The target is a NUDIX hydrolase from Mimiviridae.

Target sequence: MSLPVPHCAGIIVFKGEETVLVSTDRGNLSFPKGKRNKGETDLQTAWRETNEETGLTQEHIKLLEGVYFDEYTRKGNLSVRYFVGVLIKEHKNFTFDPTELACVAWYCVEDACKLEKLKEERREILKKAYEIYKQI

Starting binder sequence: LEGLPPRDREMIENDLQFIRDSLAEYQADPNNEDVTIKLIARQLAYKVHLKFELGDSPEAERIRAEYDPGVNRRLAEVQANLARVLAERAAAAQ

Predicted complex (target, then binder):
């Protein structure tokens, strides 16, 4: 029996004590993520959306294979699957579509876990993912 | 796992399958840094899921009690092996 298929997927990316967050004009923060295209696996969606929203690729990010965290809707449906990765190659600047995102930046994980604009469920996911990352 | 809600059961079964697959790779190539790190990551994800995602039901507590000691022991063993592999790599680079 296969796992449920998420509506969206993304990658939580760590560098040192920082993670990448994105925001729209309204300022709500999330990890890089977006909707699955027809025919994509959740992992394919996660890579495509992360590349579109940050410019980071498989050359920059090494995934912690088998590590994921799920975000659910209020009705209990699987909304987003987040994979976890570590930056392994320097990048100059994020690239993204400024008509879709207002900001893409590295945030200190400790600070990000306190940000009201990063909703509580995502703050909890960040803490759990960081706990794993710190032990690698 | 039969006492868990289906979502939780599927999560744990998937974690165990990831660990079994990675353990097989690790046993075939225990000097491979990347394979060792993958097994550690999968063990840690499983541990985090056991601790934080199953909730507080009596069923969840029984499963933690059964599996936590074994996971912790295996994780410590694989982490020690990673330390050995990294030390040998550093020595070879000199």
């Amino acid at each position: 029996m296969s796992l449920p298929v998420p509506h969206c997927a993304g990658i939580i990316v760590f560098k040192g004590e920082e993670t990448v967050l994105v925001s729209t004009d309204r300022g709500n923060l999330s990890f890089p993520k977006g909707k699955r295209n027809k025919g994509e696996t959740d992992l394919q969606t996660a890579w495509r959306e992360t590349n579109e929203e940050t410019g980071l690729t498989q050359e920059h990010i090494k995934l912690l294979e088998g590590v994921y965290f799920d975000e659910y809707t209020r009705k209990g449906n699987l909304s987003v699957r987040y994979f976890v990765g570590v930056l392994i190659k320097e990048h100059k600047n994020f690239t993204f579509d400024p008509t879709e995102l207002a900001c893409v930046a590295w945030y200190c994980v400790e600070d990000a876990c306190k940000l009201e604009k990063l909703k509580e469920e995502r703050r909890e996911i960040l803490k759990k993912a960081y706990e794993i990352y710190k032990q690698i | 796992l039969e006492g868990l809600p289906p979502r939780d059961r599927e999560m744990i079964e998937n974690d165990l399958q990831f660990i079994r697959d990675s353990l097989a790779e690790y046993q075939a190539d225990p000097n491979n840094e990347d394979v060792t790190i993958k097994l550690i990551a999968r063990q840690l994800a499983y541990k985090v899921h056991l601790k934080f995602e199953l909730g507080d039901s009596p069923e969840a507590e029984r499963i933690r009690a059964e599996y936590d000691p074994g996971v912790n022991r295996r994780l410590a063993e694989v982490q020690a092996n990673l330390a050995r592999v990294l030390a040998e790599r550093a020595a070879a680079a000199q």

Nothing here was tested in the laboratory: the structures and all effects on binding are a model's predictions.

The first candidate carries I37R and N81Q. In the starting design, I37 on binder helix 2 grazes target I136, while N81 on helix 3 has no steady target contact. The pair is predicted to diminish binding, so the starting design remains the incumbent. The variant has no reliable pose. A charged arginine may be a poor neighbor for the nonpolar I136, although neither substitution is tested alone.

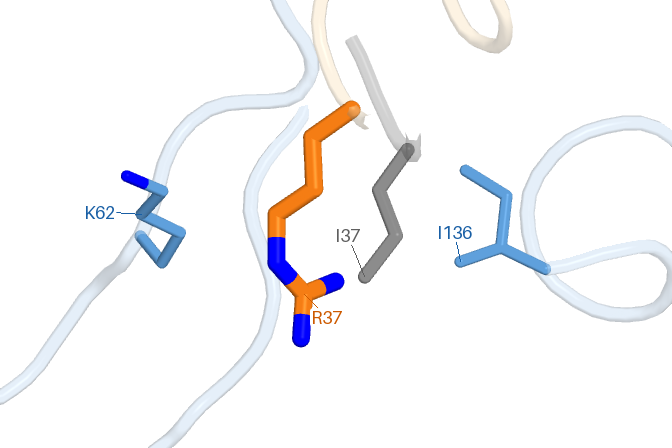
I37R is shown with target K62 and I136, with the old side chain in gray, the new one in orange and target residues in blue. Only one of the repeated predictions is pictured each time, with dashes for its possible hydrogen bonds; the text counts only contacts that most of the models share.

E10D and L44K follow. Binder E10, on helix 1, brushes target L3 and P4, and L44, on helix 2, rests against target I132, Q135 and I136. Together the substitutions are predicted to destabilize the complex, and both are dropped. The model cannot place this binder with confidence. Lysine is the likelier cause, since burying its charge against two isoleucines would be costly.

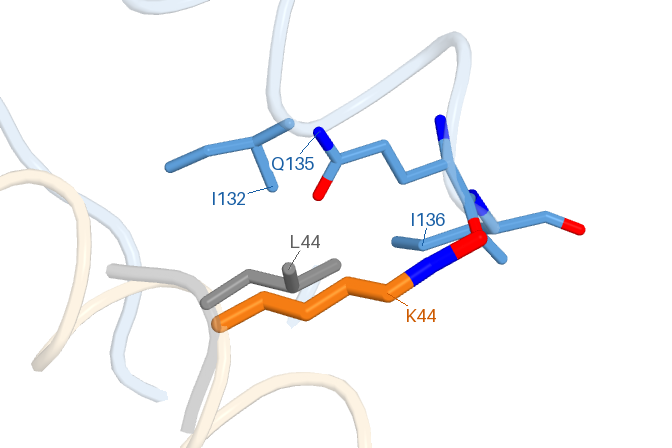
L44K is shown with target I132, Q135 and I136.

The next candidate combines R42A with R74I. R42, on helix 2, lies against the target's E65–G66 loop and hydrogen-bonds to the E65 backbone; R74, on helix 3, has no lasting partner on the target. Predicted binding is about unchanged, and the incumbent stays. The variant's pose is uncertain, but the result suggests that the R42 hydrogen bond contributes little.

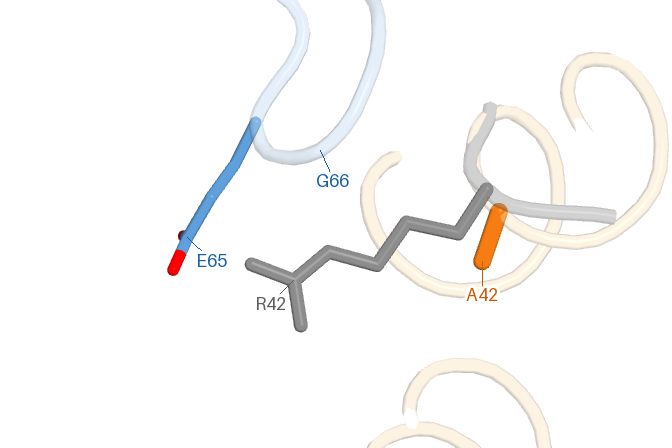
R42A is shown with target E65 and G66.

N14G and A45M are introduced together. N14, on helix 1, touches target L3 and hydrogen-bonds to Y68, while A45, on helix 2, meets only target V67. This candidate is predicted to boost binding greatly and becomes the incumbent. G14 makes no steady contact, but M45 reaches V67, F69 and I132. Elsewhere, binder K51 gains a salt bridge to target E131 and binder Q79 a hydrogen bond to the Q135 backbone, while binder R7 loses its packing on target Y72, and binder F18 and R42 theirs on G66. The long, flexible methionine plausibly fills a hydrophobic space between the target's strand and helix, though N14G may share the credit.

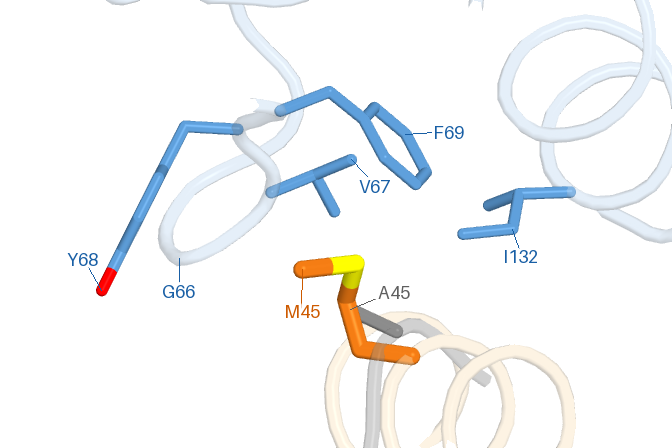
A45M is shown with target G66, V67, Y68, F69 and I132.

M45I and V48D alter neighboring turns of helix 2. M45 contacts target V67, F69 and I132, and V48 contacts F69, K128 and I132. The combination is predicted to destabilize the complex severely and is discarded. No dependable pose emerges. Aspartate would bring a charge against F69 and I132, and the shorter, branched isoleucine may lack methionine's reach.

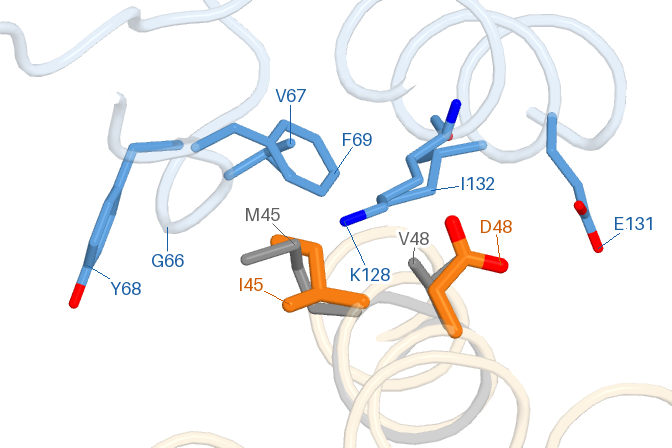
M45I and V48D, overlaid on the earlier design's pose, are shown with target V67, F69, K128 and I132.

Another candidate pairs L50I with Q79R. L50, on helix 2, has no regular contact with the target, and Q79, on helix 3, hydrogen-bonds to the backbone of target Q135. The pair is predicted to boost binding and is carried forward. I50 stays out of contact, whereas R79 keeps the hydrogen bond and also packs against Q135; binder V48 now touches target E131 too. Arginine's longer chain may account for the gain by offering more surface to the end of the target helix.

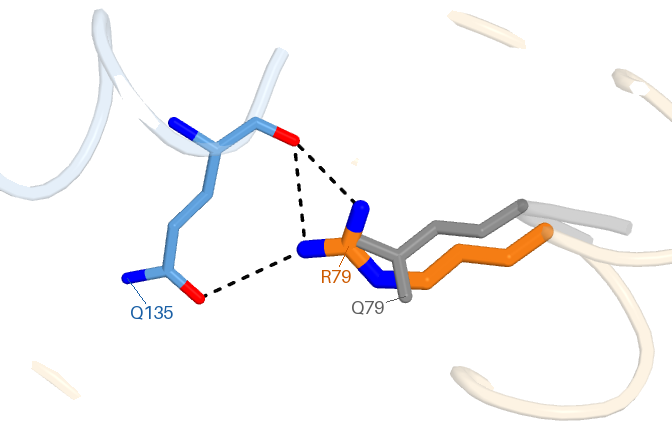
Q79R is shown with target Q135.

R20E, E53D, R62A and R89E span all three binder helices. Of the original residues, only E53 on helix 2 engages the target, through a salt bridge to K128. The set is predicted to stabilize the complex, and the incumbent takes all four. D53 preserves the salt bridge, and the other three still make no steady contact. The contacts do not explain the improvement, though the binder's more negative charge could play a part.

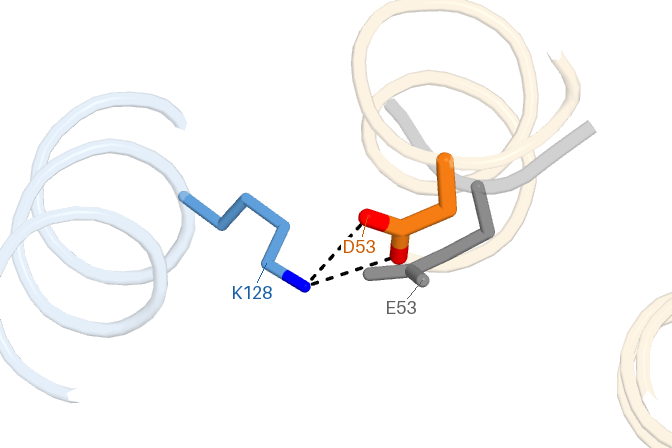
E53D is shown with target K128.

Next come F18E and K51G. F18, on helix 1, lies against target Y68, and K51, on helix 2, packs against target E131 and forms a salt bridge with it. These substitutions are predicted to diminish binding and are not retained. Neither new residue holds a contact, and binder F52 also loses its contact with E131. The cost could come from the missing aromatic packing, the missing charge pair or glycine's tendency to loosen a helix.

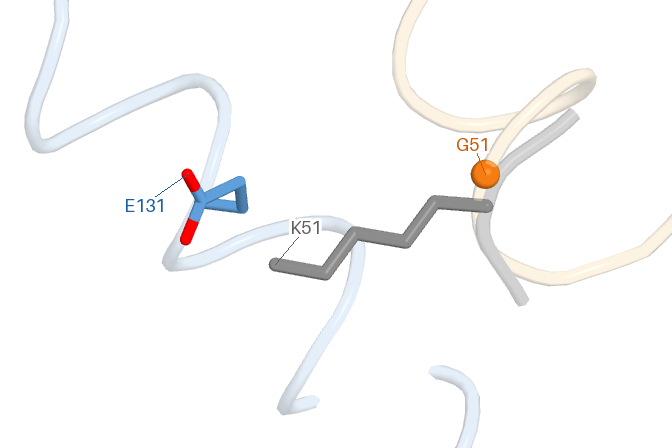
K51G is shown with target E131.

K38G and F52I both fall on helix 2. K38 packs against target E65 and pairs with its charge, while F52 covers target K128 and E131. A large loss of binding is predicted, leaving the incumbent in place. G38 has no steady partner, I52 retains only K128, and binder M45 and V48 both lose contact with target F69. Weakening the helix's hold on either side of the hydrophobic center may unseat the center itself.

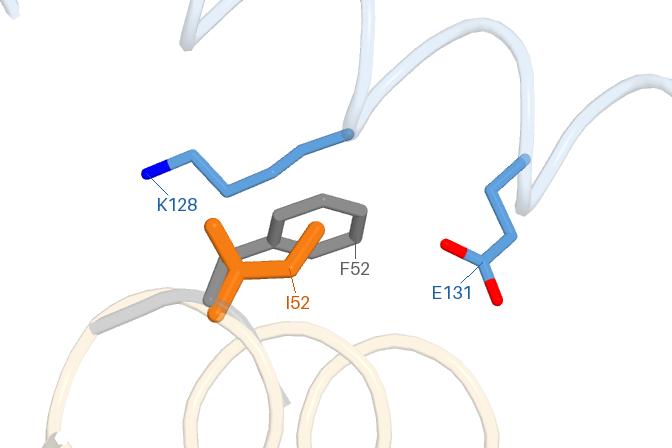
F52I is shown with target K128 and E131.

R42A returns, now with Q43H beside it on helix 2. In the incumbent, R42 only skims target G66, and Q43 has no consistent target contact. This candidate is predicted to stabilize the complex and becomes the incumbent. Neither A42 nor H43 makes a steady contact, but binder F18 again packs against G66. Removing the arginine may let F18 settle there. Because R42A changed little in its earlier pairing, the gain may depend on H43 or on the substitutions adopted since.

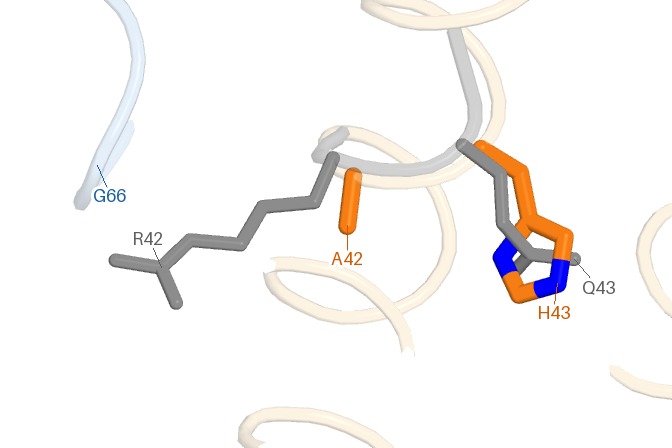
R42A and Q43H are shown with target G66.

The following candidate carries R7E and A41K. R7, on helix 1, now packs against target Y72 and hydrogen-bonds to it; A41, on helix 2, lightly touches target V67 and I136. The pair is predicted to diminish binding sharply and is rejected. The binder's placement becomes uncertain. Lysine probably brings too much bulk and charge to a tight nonpolar site, and the charge reversal at position 7 may add to the loss.

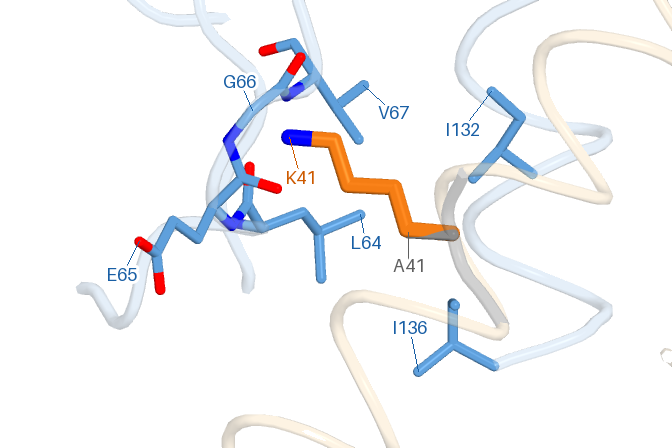
A41K, overlaid on the earlier design's pose, is shown with target E65, V67, I132 and I136.

D34S and V48L are tried on helix 2. D34 forms a salt bridge with target K62, and V48 sits among target F69, K128, E131 and I132. The two are predicted to destabilize the complex, so the incumbent stands. S34 barely reaches K62, and L48 keeps all of valine's partners except E131. Binder I37 also loses target I136, and binder L44 loses I132 and I136. The larger leucine may prop the helix away from the target, although the lost salt bridge could also be responsible.

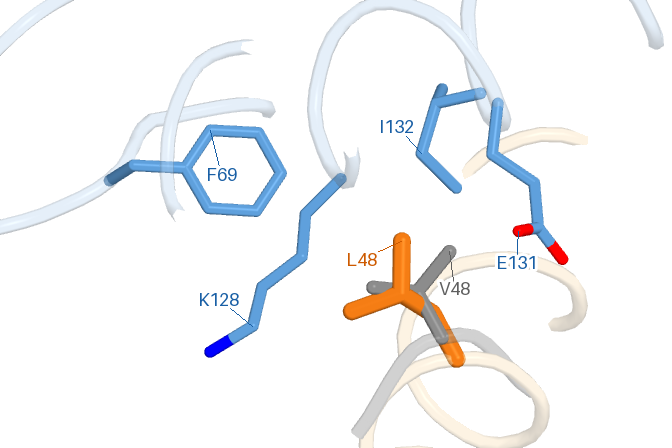
V48L is shown with target F69, K128, E131 and I132.

M45W is then combined with F52R. M45 occupies the site formed by target V67, F69 and I132, and F52 lies over K128 and E131. Predicted binding falls steeply, and neither substitution is kept. No trustworthy pose is obtained. The rigid tryptophan may be too large for methionine's site, while arginine would place a positive charge beside K128.

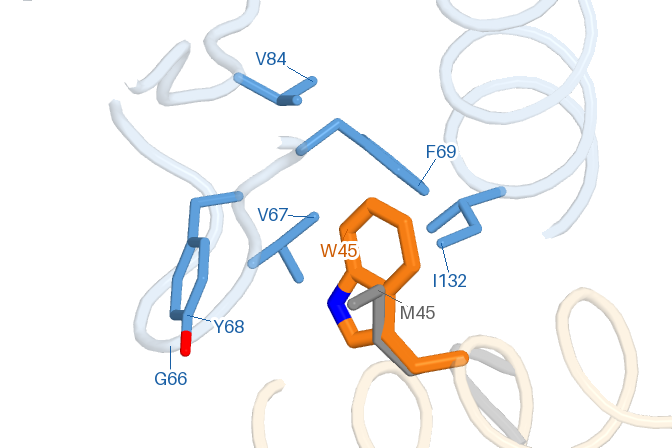
M45W, overlaid on the earlier design's pose, is shown with target V67, F69, V84 and I132.

A broader candidate carries F18M, A42R, M45A and R79K. Beforehand, F18 touches target G66, A42 has no steady contact, M45 spans target V67, F69 and I132, and R79 packs against target Q135 and bonds to its backbone. The set is predicted to destabilize the complex markedly and is set aside. Only glancing contacts remain at these positions: M18 and R42 with G66, A45 with I132, and K79 with Q135. Binder I37 and K51 also lose their packing on target I136 and E131, respectively. Emptying the methionine site is a likely contributor, but its share cannot be separated.

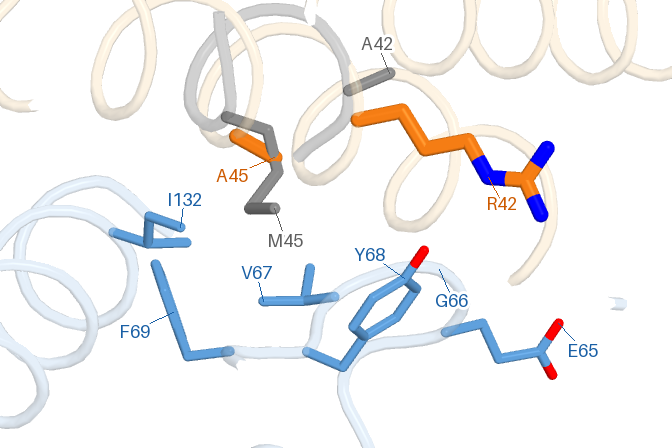
M45A and A42R are shown with target E65, G66, V67, F69 and I132.

R7D and R79Y replace arginines on helices 1 and 3. R7 packs against and hydrogen-bonds to target Y72, and R79 does the same with target Q135, bonding to its backbone. The pair is predicted to diminish binding and is not adopted. D7 has no steady contact, while Y79 keeps the hydrogen bond but loses the packing. That packing may matter, or an acidic residue may be unfavorable at position 7.

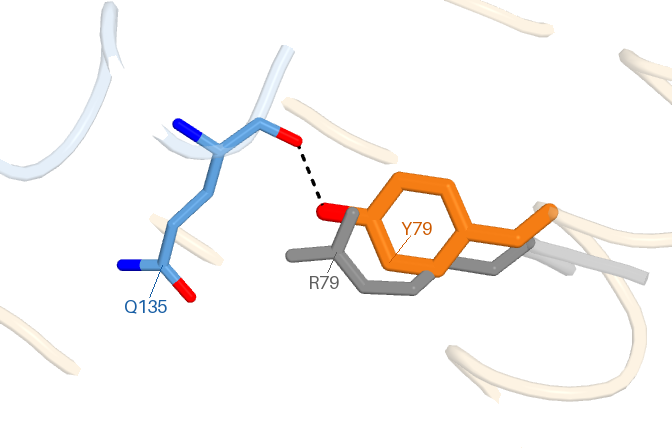
R79Y is shown with target Q135.

K38M, I40R, L44I and F52L run along helix 2. K38 forms the salt bridge to target E65, I40 grazes target Q135 and I136, L44 packs against both of those and I132, and F52 contacts target K128 and E131. Together they are predicted to diminish binding substantially, and the incumbent is unchanged. The model finds no convincing pose. Losing a charge pair, adding a charge near I136 and reshaping two packing residues could each contribute.

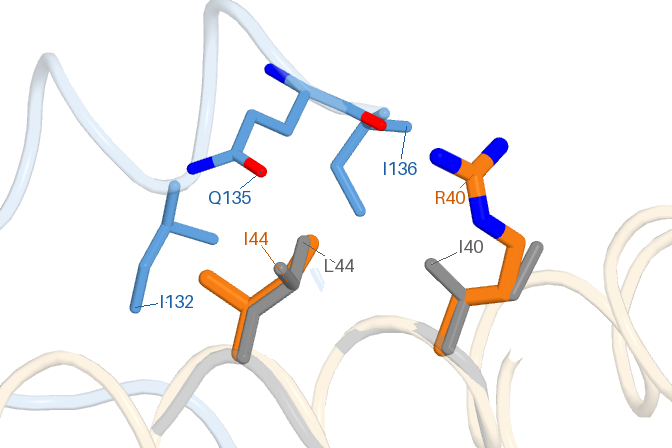
L44I and I40R, overlaid on the earlier design's pose, are shown with target I132, Q135 and I136.

R7A is paired with M45L. R7 supplies the packing and hydrogen bond at target Y72, and M45 the contacts with target V67, F69 and I132. The candidate is predicted to leave binding roughly level and does not displace the incumbent. A7 has no steady contact, L45 keeps F69 and I132 but not V67, and binder D53 adds packing against target K128. Unless the effects offset each other, leucine is an adequate stand-in for methionine and the Y72 contact is dispensable.

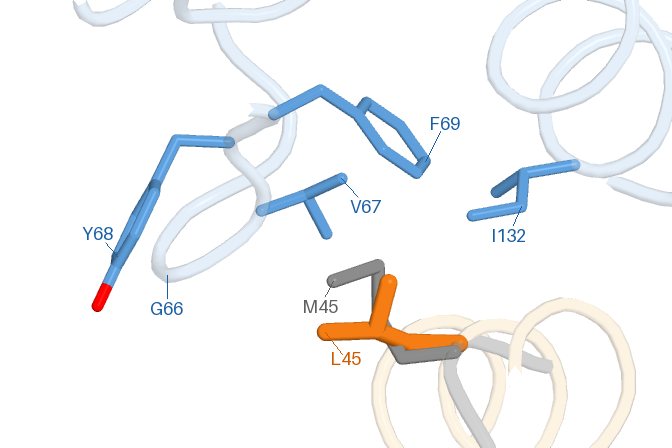
M45L is shown with target V67, F69 and I132.

I37W, M45W, V48W and R79N are applied together. I37 touches target I136, M45 and V48 share the surface around target F69 and I132, and R79 holds target Q135. The combination is predicted to destabilize the complex strongly and is discarded. The binder has no well-defined pose. Three tryptophans on one face of helix 2 probably overcrowd the interface, and asparagine may be too short to replace R79.

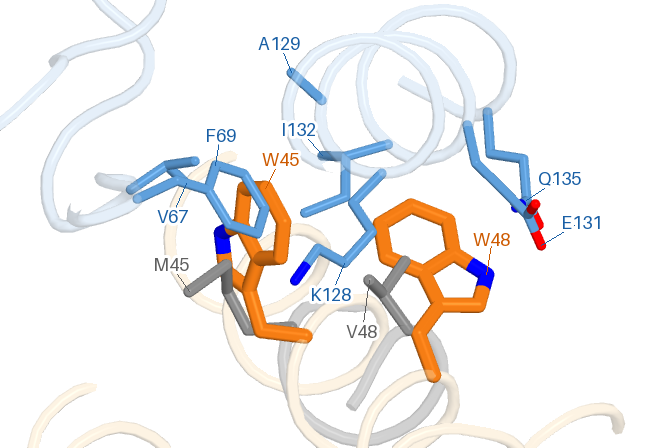
V48W and M45W, overlaid on the earlier design's pose, are shown with target V67, F69, K128, E131 and I132.

The best design overall is therefore the last incumbent, which carries N14G, R20E, R42A, Q43H, A45M, L50I, E53D, R62A, Q79R and R89E. It is predicted to bind far better than the starting design, and its interface is modelled with confidence.

Final binder sequence: LEGLPPRDREMIEGDLQFIEDSLAEYQADPNNEDVTIKLIAAHLMYKVHIKFDLGDSPEAEAIRAEYDPGVNRRLAEVRANLARVLAEEAAAAQ

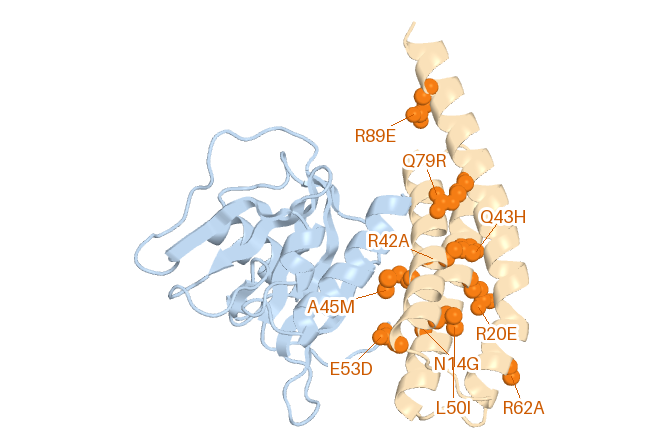
The whole final complex is shown with the target in pale blue, the binder in pale orange and side chains that differ from the start as orange spheres.

For this target, the predictions favor a helix that lays medium-sized nonpolar side chains across V67, F69, I132 and I136. Binder position 45 suits methionine, with leucine apparently tolerated, position 48 suits the compact valine, and L44 and I37 extend the patch toward target I136. Around this center, the favored design matches the target's charges: binder D34 with target K62, K38 with E65, K51 with E131 and D53 with K128. Binder F52 covers target K128 and E131, F18 rests on G66, and an arginine at 79 both packs against Q135 and bonds to its backbone. Binder position 42 needs no long side chain, and the contact from binder R7 to target Y72 appears optional.

The predictions disfavor charges at binder positions 37, 41, 44 and 48, tryptophan at 45 or 48, alanine at 45, and removal of the surrounding salt bridges. Because every candidate changes several residues at once, these preferences for individual positions remain inferences.